# Varying a minibinder against a bacterial ATP-binding protein

The target was a bacterial ATP-binding protein, possibly a single domain of it. Its binding site combined helices and loops, with aromatic side chains lying among polar and charged ones.

Target sequence: MNKLGTLYFFTGKMGAGKSTTAKKLEINKNAILLSEDDWLSQLYPNEITTFDDYLKYSKLIKPLLKEHIQRILKVGSNVVLDFPGNTKAQRSWLLSIATEIKANHELIFLNIDDEKCLERIKKRSIEEPSRKNFDTKETFEYVSSFFEEPLLSEGLNINEIKGSGTEI

Starting binder, 73 residues: SDLLKYDMTLVKSFPAGGFQVFLYAAKDKDGKKYLATVVFNTDGDIVFQQLRPASNVEEAVEEVVKELEKAFQ

Predicted starting complex, target first:
Amino acid sequence: MNKLGTLYFFTGKMGAGKSTTAKKLEINKNAILLSEDDWLSQLYPNEITTFDDYLKYSKLIKPLLKEHIQRILKVGSNVVLDFPGNTKAQRSWLLSIATEIKANHELIFLNIDDEKCLERIKKRSIEEPSRKNFDTKETFEYVSSFFEEPLLSEGLNINEIKGSGTEI
Amino acid sequence: SDLLKYDMTLVKSFPAGGFQVFLYAAKDKDGKKYLATVVFNTDGDIVFQQLRPASNVEEAVEEVVKELEKAFQ
């Protein structure tokens, strides 16, 4: 194989528009979009009754996901990952998927203002009733306190989207 | 998803193993009490949720915290 696909993954706070941007990138890069949550919910319907079950099945699927992504890249297809990427450890694992096979990568950094993120969360809480109790400023502030901004020392190829950024 | 049926109040939040855990005091329409556990990843996506009957919310909180601490050992 003469040309590998590119791996795309994301950093961005809650409400920054990761899922929407991932769908746009799927189309624009003619890529295969993979979501970690979709895999667990489809493979293990009604099997996750404790958080220990979640941890167990997530751990089992992770090596298979990595191998699958690498096989897609090796045939020359781009991959967009709608996966958690807000900590250095998370980004390191995502980056390793590409670097192990010498594929290109791009981190899409959705550097969206907190005010805009909160605005999008509020809109989502109205449009998706299942999120009403959870799409709150309280949740946003707590979850955001664990956000680790991407650093140059991480060896990432960063495409930063600033400010009020991508519209939904 | 079934959590829409409940009147929920956040009573505790804490980190566990790279996840963010929220515990809610919850009541159904008949006033029956539960503890709702909701676990978020760093994106704010819900990765796990559970309701348990909880006539004493403080005891239920202590039980869930202990269970989660063991899960990350």

All structures and binding effects described here were predicted by computation, and none was measured.

The binder met the site with four strands, several loops and a helix. Each candidate was made from the best design so far, called the parent, and compared with it. Mutations were carried forward only when a candidate became the new parent.

## L4S/Y24R

Binder Leu4, in a loop, lay against target Pro129 and Ser130, while Tyr24, on the binder's second strand, rested on target Phe134. Changing them to serine and arginine gave a predicted gain, and this candidate became the parent.

Ser4 kept only the Ser130 contact, and Arg24 hydrogen-bonded to the backbone of target Asn133. That bond may have helped, but neither mutation was tested alone.

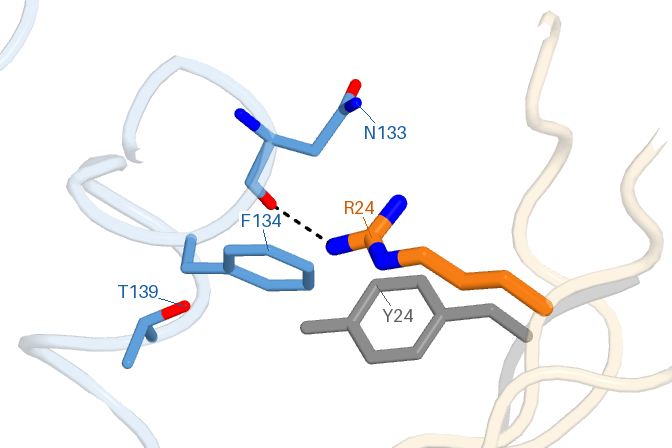
Y24R beside target Asn133, Phe134 and Thr139, with the old side chain in gray, the new one in orange and target residues in blue. These views use one predicted model apiece and draw its polar contacts as dashes; the text counts only contacts that most of the models share.

## F22Y/T42Q

On the second strand, binder Phe22 touched target Glu138, Thr139 and Tyr142. Binder Thr42, in a loop, hydrogen-bonded to target Gln90 and, through its backbone, to Asn86, and also touched Phe146. Tyrosine and glutamine at these positions were predicted to weaken binding greatly.

No reliable bound arrangement emerged, so there were no new contacts to interpret, and the loss could not be divided between the mutations.

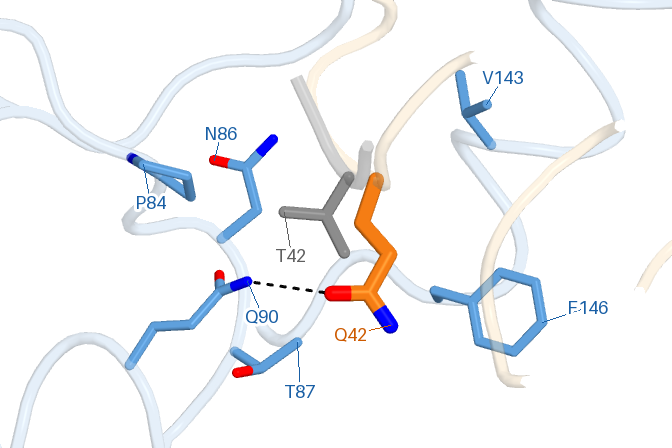
T42Q near target Asn86, Thr87, Gln90 and Phe146.

## T42V

Valine resembles threonine in shape but has a methyl in place of the hydroxyl, the group that suited binder Thr42 to bonding with target Gln90. The swap was predicted to be damaging.

Val42 kept the backbone bond to target Asn86 and leaned on Asn86 and Thr87, but the Gln90 bond and Phe146 contact disappeared. This polar patch probably favored a small side chain able to hydrogen-bond.

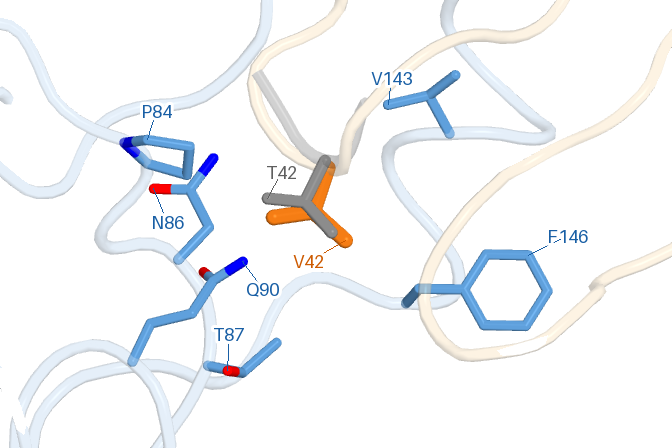
T42V with target Asn86, Thr87, Gln90 and Phe146.

## S13K

Binder Ser13, on the first strand, touched target Tyr142 and hydrogen-bonded to it. Lysine here was predicted to strengthen binding and was carried forward.

Lys13 still lay against Tyr142 and now formed a salt bridge with target Glu138. Lysine probably suited the spot because its hydrocarbon stem can cover a ring while its positive tip reaches an acid.

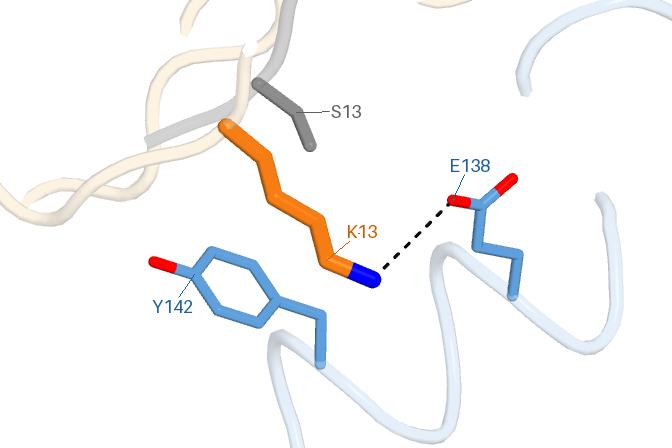
S13K beside target Glu138 and Tyr142.

## Q20P

Proline replaced binder Gln20, a second-strand residue that sat against Tyr142, Val143 and Phe146 on a target helix. The result was a predicted gain, and Pro20 joined the parent.

Proline touched the same residues, so the contacts did not explain the improvement. Its ring may have held the backbone in a useful shape, or matched this largely nonpolar surface better than an amide did.

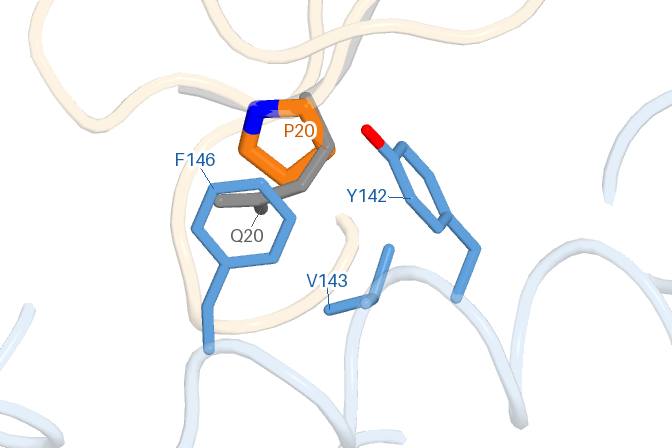
Q20P facing target Tyr142, Val143 and Phe146.

## L68I

Leu68, in the binder's helix, contacted target Phe51. Its isomer isoleucine was predicted to be tolerated without benefit, so the parent stayed.

Ile68 also reached Phe51, suggesting that the position of the side chain's branch mattered little.

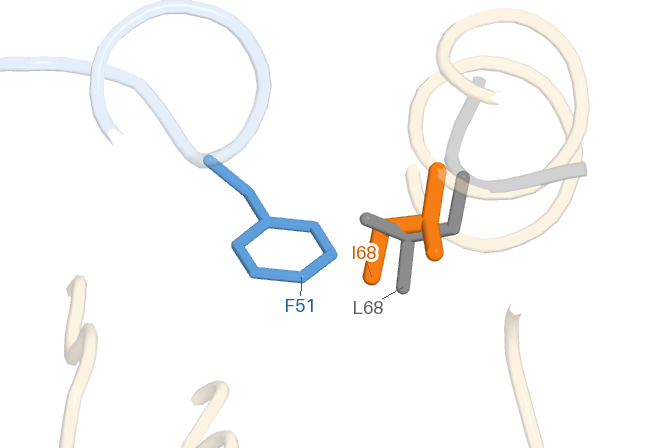
L68I next to target Phe51.

## F48W/K70G

Binder Phe48, on the fourth strand, lay across target Thr49, Thr50 and Phe51, whereas Lys70 in the binder's helix had no lasting target contact. Substituting tryptophan and glycine left predicted binding about the same, and neither was kept.

Trp48 preserved the packing and added hydrogen bonds to the backbone of target Thr49 and Thr50, while Gly70 stayed out of contact. Either the bonds added little, or glycine's tendency to destabilize helices offset them.

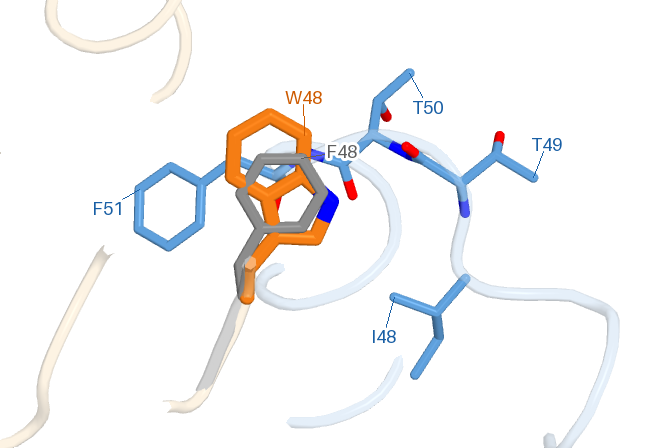
F48W along target Ile48, Thr49, Thr50 and Phe51.

## L3Y/F40T

Binder Leu3, in a loop, and Phe40, on the third strand, both touched target Phe134, and Phe40 also reached target Thr139 and Val143. Tyrosine and threonine in their places were predicted to be neutral overall, leaving the parent unchanged.

Tyr3 stayed on Phe134, but Thr40 only grazed Val143. Binder Phe22 picked up a contact with Val143, which may have made up for some lost packing.

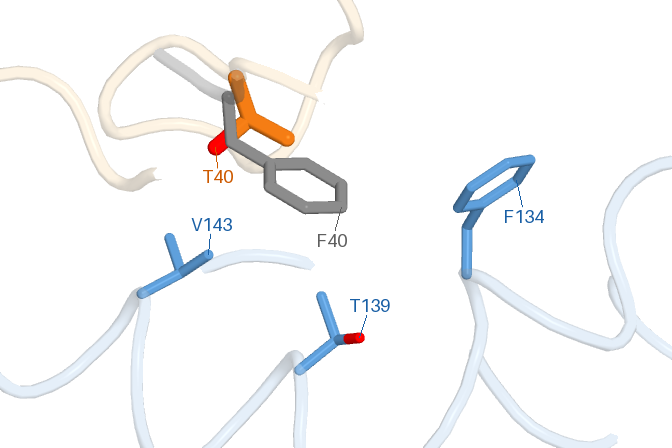
F40T among target Phe134, Thr139 and Val143.

## D45S

Asp45, in a binder loop, sat close to target Asp37, placing like charges together. Replacing it with serine brought no appreciable predicted change and was not adopted.

Ser45 just brushed Asp37. Nearby, binder Asn41 gained a hydrogen bond to target Gln90, while binder Asp43 lost one to target Asn86. The repulsion may have been mild to begin with.

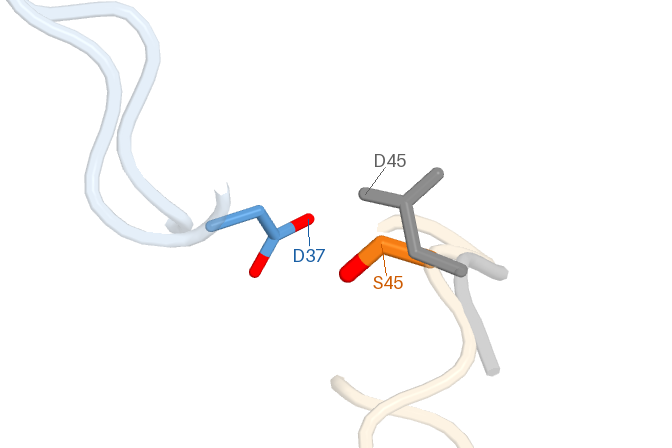
D45S opposite target Asp37.

## F22Y/F48N

Tyrosine replaced binder Phe22, which rested on target Glu138, Thr139 and Tyr142, and asparagine replaced binder Phe48, which covered target Thr49, Thr50 and Phe51. The pair produced a predicted loss.

Tyr22 hydrogen-bonded to Glu138 but left Thr139, and Asn48 bonded to the target backbone from Thr49 to Phe51. Polar groups must shed water to make such bonds, a cost that may have gone unrepaid at either position.

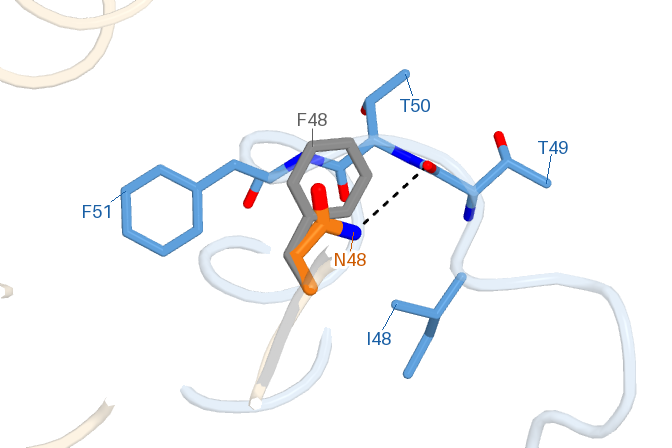
F48N beside target Ile48, Thr49, Thr50 and Phe51.

## P20F/V39G

Binder Pro20 sat on target Tyr142, Val143 and Phe146, and Val39, on the binder's third strand, touched target Phe51. Changing them to phenylalanine and glycine was predicted to be severely damaging.

Phe20 kept proline's partners, but Gly39 lost contact with the target. Glycine may have left a gap and loosened the strand, or the bulky ring may have fitted less well than proline. This candidate could not separate those possibilities.

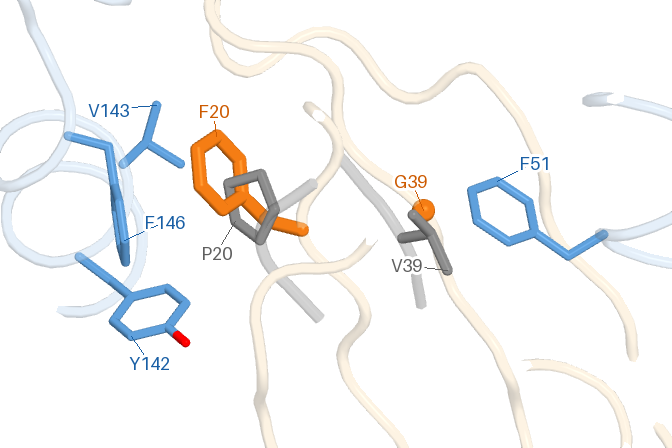
P20F/V39G with target Phe51, Tyr142, Val143 and Phe146.

## F22Y

This time the only change was a hydroxyl added to binder Phe22, the ring lying against target Glu138, Thr139 and Tyr142. It was predicted to weaken binding.

Tyr22 hydrogen-bonded to the side chain and backbone of Thr139 and stayed on Tyr142, but no longer touched Glu138. Burying the hydroxyl probably cost more than the bonds returned. F22Y could therefore have accounted for the loss with F48N, whereas the larger loss with T42Q suggested further harm from glutamine.

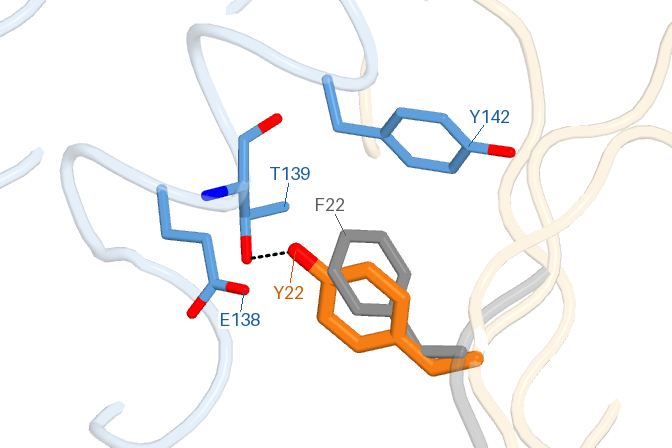
F22Y against target Glu138, Thr139 and Tyr142.

## L68V

Binder Leu68, reaching from the helix to target Phe51, was shortened to valine. Predicted binding held roughly steady, and the parent kept leucine.

Val68 still touched Phe51. Together with isoleucine, this suggested that several aliphatic side chains could serve here.

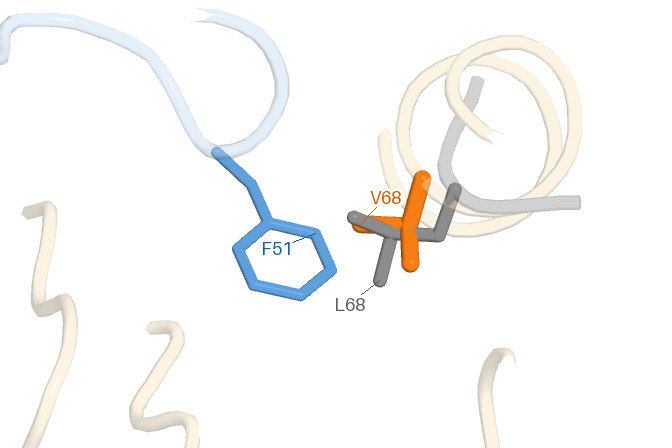
L68V near target Phe51.

## F19I

On the second strand, binder Phe19 nestled against Phe51, Tyr54 and Leu55 of a target helix. A predicted loss followed its replacement by isoleucine.

Ile19 made only glancing contact with target Phe51 and Phe146. Although hydrophobic, it apparently lacked the reach and broad face needed to cover Tyr54 and Leu55.

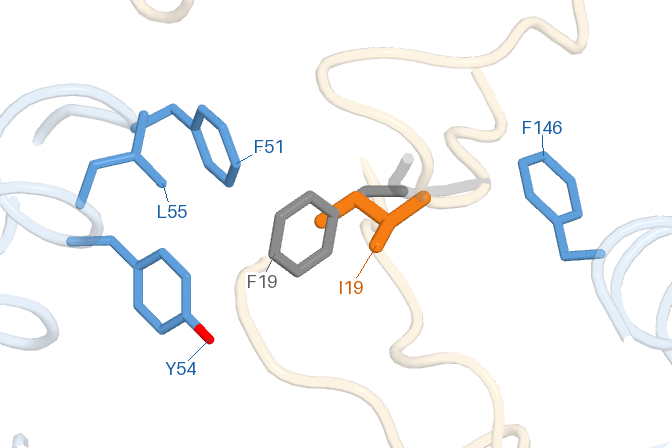
F19I among target Phe51, Tyr54, Leu55 and Phe146.

## F19W

The ring of binder Phe19, set against target Phe51, Tyr54 and Leu55, was next enlarged to tryptophan. The mutation was predicted to be tolerated but did not displace the parent.

Trp19 retained those partners, so the patch seemed to have room for a larger ring without rewarding it.

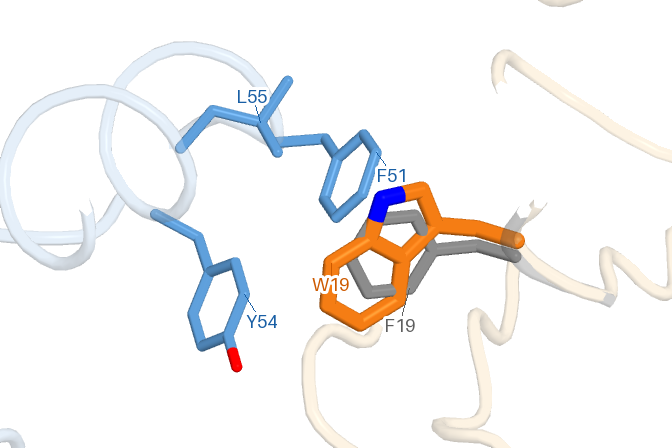
F19W facing target Phe51, Tyr54 and Leu55.

## Y6F/F72D

Binder Tyr6, in a loop, had no persistent target contact, while Phe72 in the binder's helix touched target Phe51 and Leu55. Phenylalanine and aspartate at these positions made little predicted difference and were not retained.

Phe6 skimmed target Asn133, and Asp72 made no stable contact. Phe72, near the chain's end, was probably dispensable, although compensation by Y6F could not be excluded.

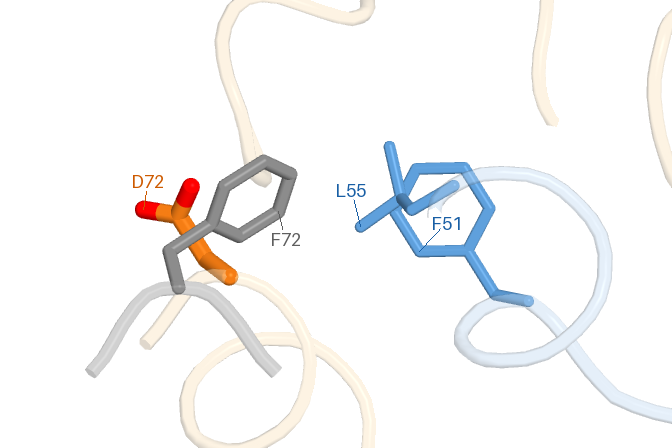
F72D with target Phe51 and Leu55.

## F19Y

Tyrosine added a hydroxyl to binder Phe19 where it met target Phe51, Tyr54 and Leu55. The predicted effect was neutral, and phenylalanine stayed.

Tyr19 held the same contacts. Every aromatic residue tried here fared similarly while isoleucine fell short, pointing to the ring as the useful feature.

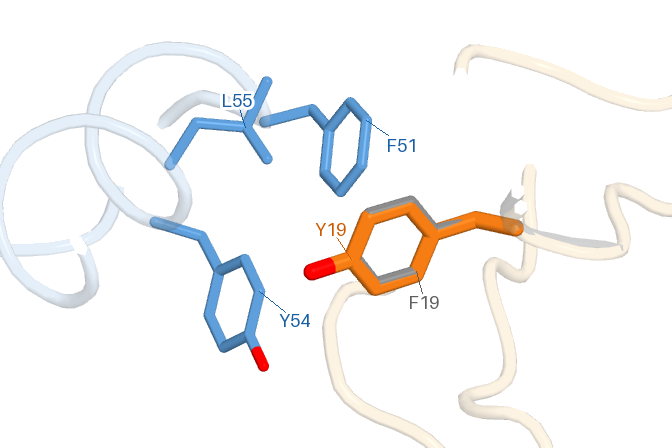
F19Y beside target Phe51, Tyr54 and Leu55.

## R24Y/A71L

Binder Arg24, hydrogen-bonded to the backbone of target Asn133, reverted to tyrosine. Ala71, which touched target Asp52 from the binder's helix, became leucine. The combination was predicted to be advantageous and became the parent.

Tyr24 and binder Met8 both regained contact with target Phe134, and Leu71 reached target Phe51 and Leu55 as well as Asp52. Added nonpolar packing was the likely reason, though neither mutation was isolated. Since position 24 changed in opposite directions in two improved candidates, its preference remained unresolved.

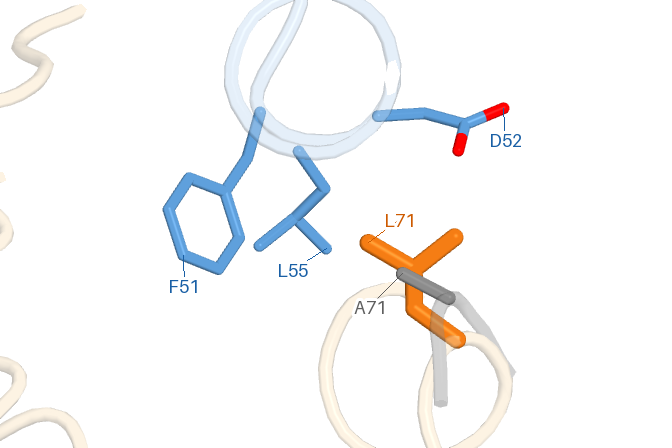
A71L next to target Phe51, Asp52 and Leu55.

## The resulting design

The best design overall carried L4S/S13K/Q20P/A71L and showed a large predicted gain over the start.

Final sequence: SDLSKYDMTLVKKFPAGGFPVFLYAAKDKDGKKYLATVVFNTDGDIVFQQLRPASNVEEAVEEVVKELEKLFQ

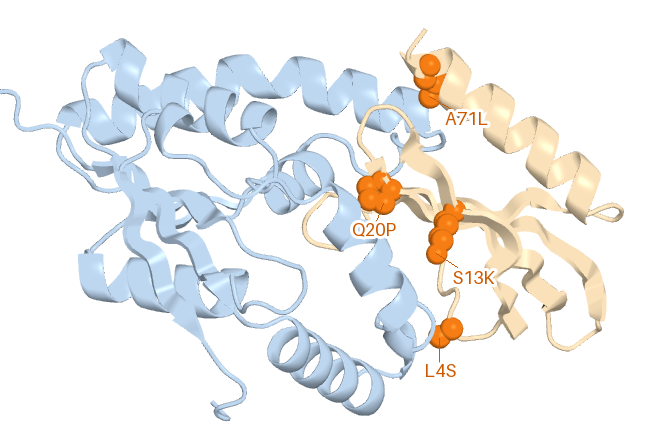
The final complex, with the target in pale blue, the binder in pale orange and side chains that differ from the start as orange spheres.

## What this target wants from a binder

The predictions favored nonpolar cover for two target helices. Against target Phe51, Tyr54 and Leu55, they favored an aromatic ring at binder position 19 and accepted leucine, isoleucine or valine at 68. Binder Val39 and Leu71 also covered Phe51, though their support came only from paired mutations. Along the target helix from Glu138 to Phe146, the preferred binder residues were proline at 20, phenylalanine at 22 and lysine at 13, which paired with Glu138.

Among the target's loops, the predictions favored binder Thr42, small and able to hydrogen-bond to target Gln90. The modelled interface also included a cluster of binder side chains around target Phe134 and a salt bridge from binder Asp43 to target Lys18, neither tested in isolation.

The predictions argued against isoleucine at binder position 19, tyrosine at 22, valine and probably glutamine at 42, and the P20F/V39G pair. Extra hydrogen bonds did not reliably bring a predicted gain, particularly where a nonpolar ring already fitted.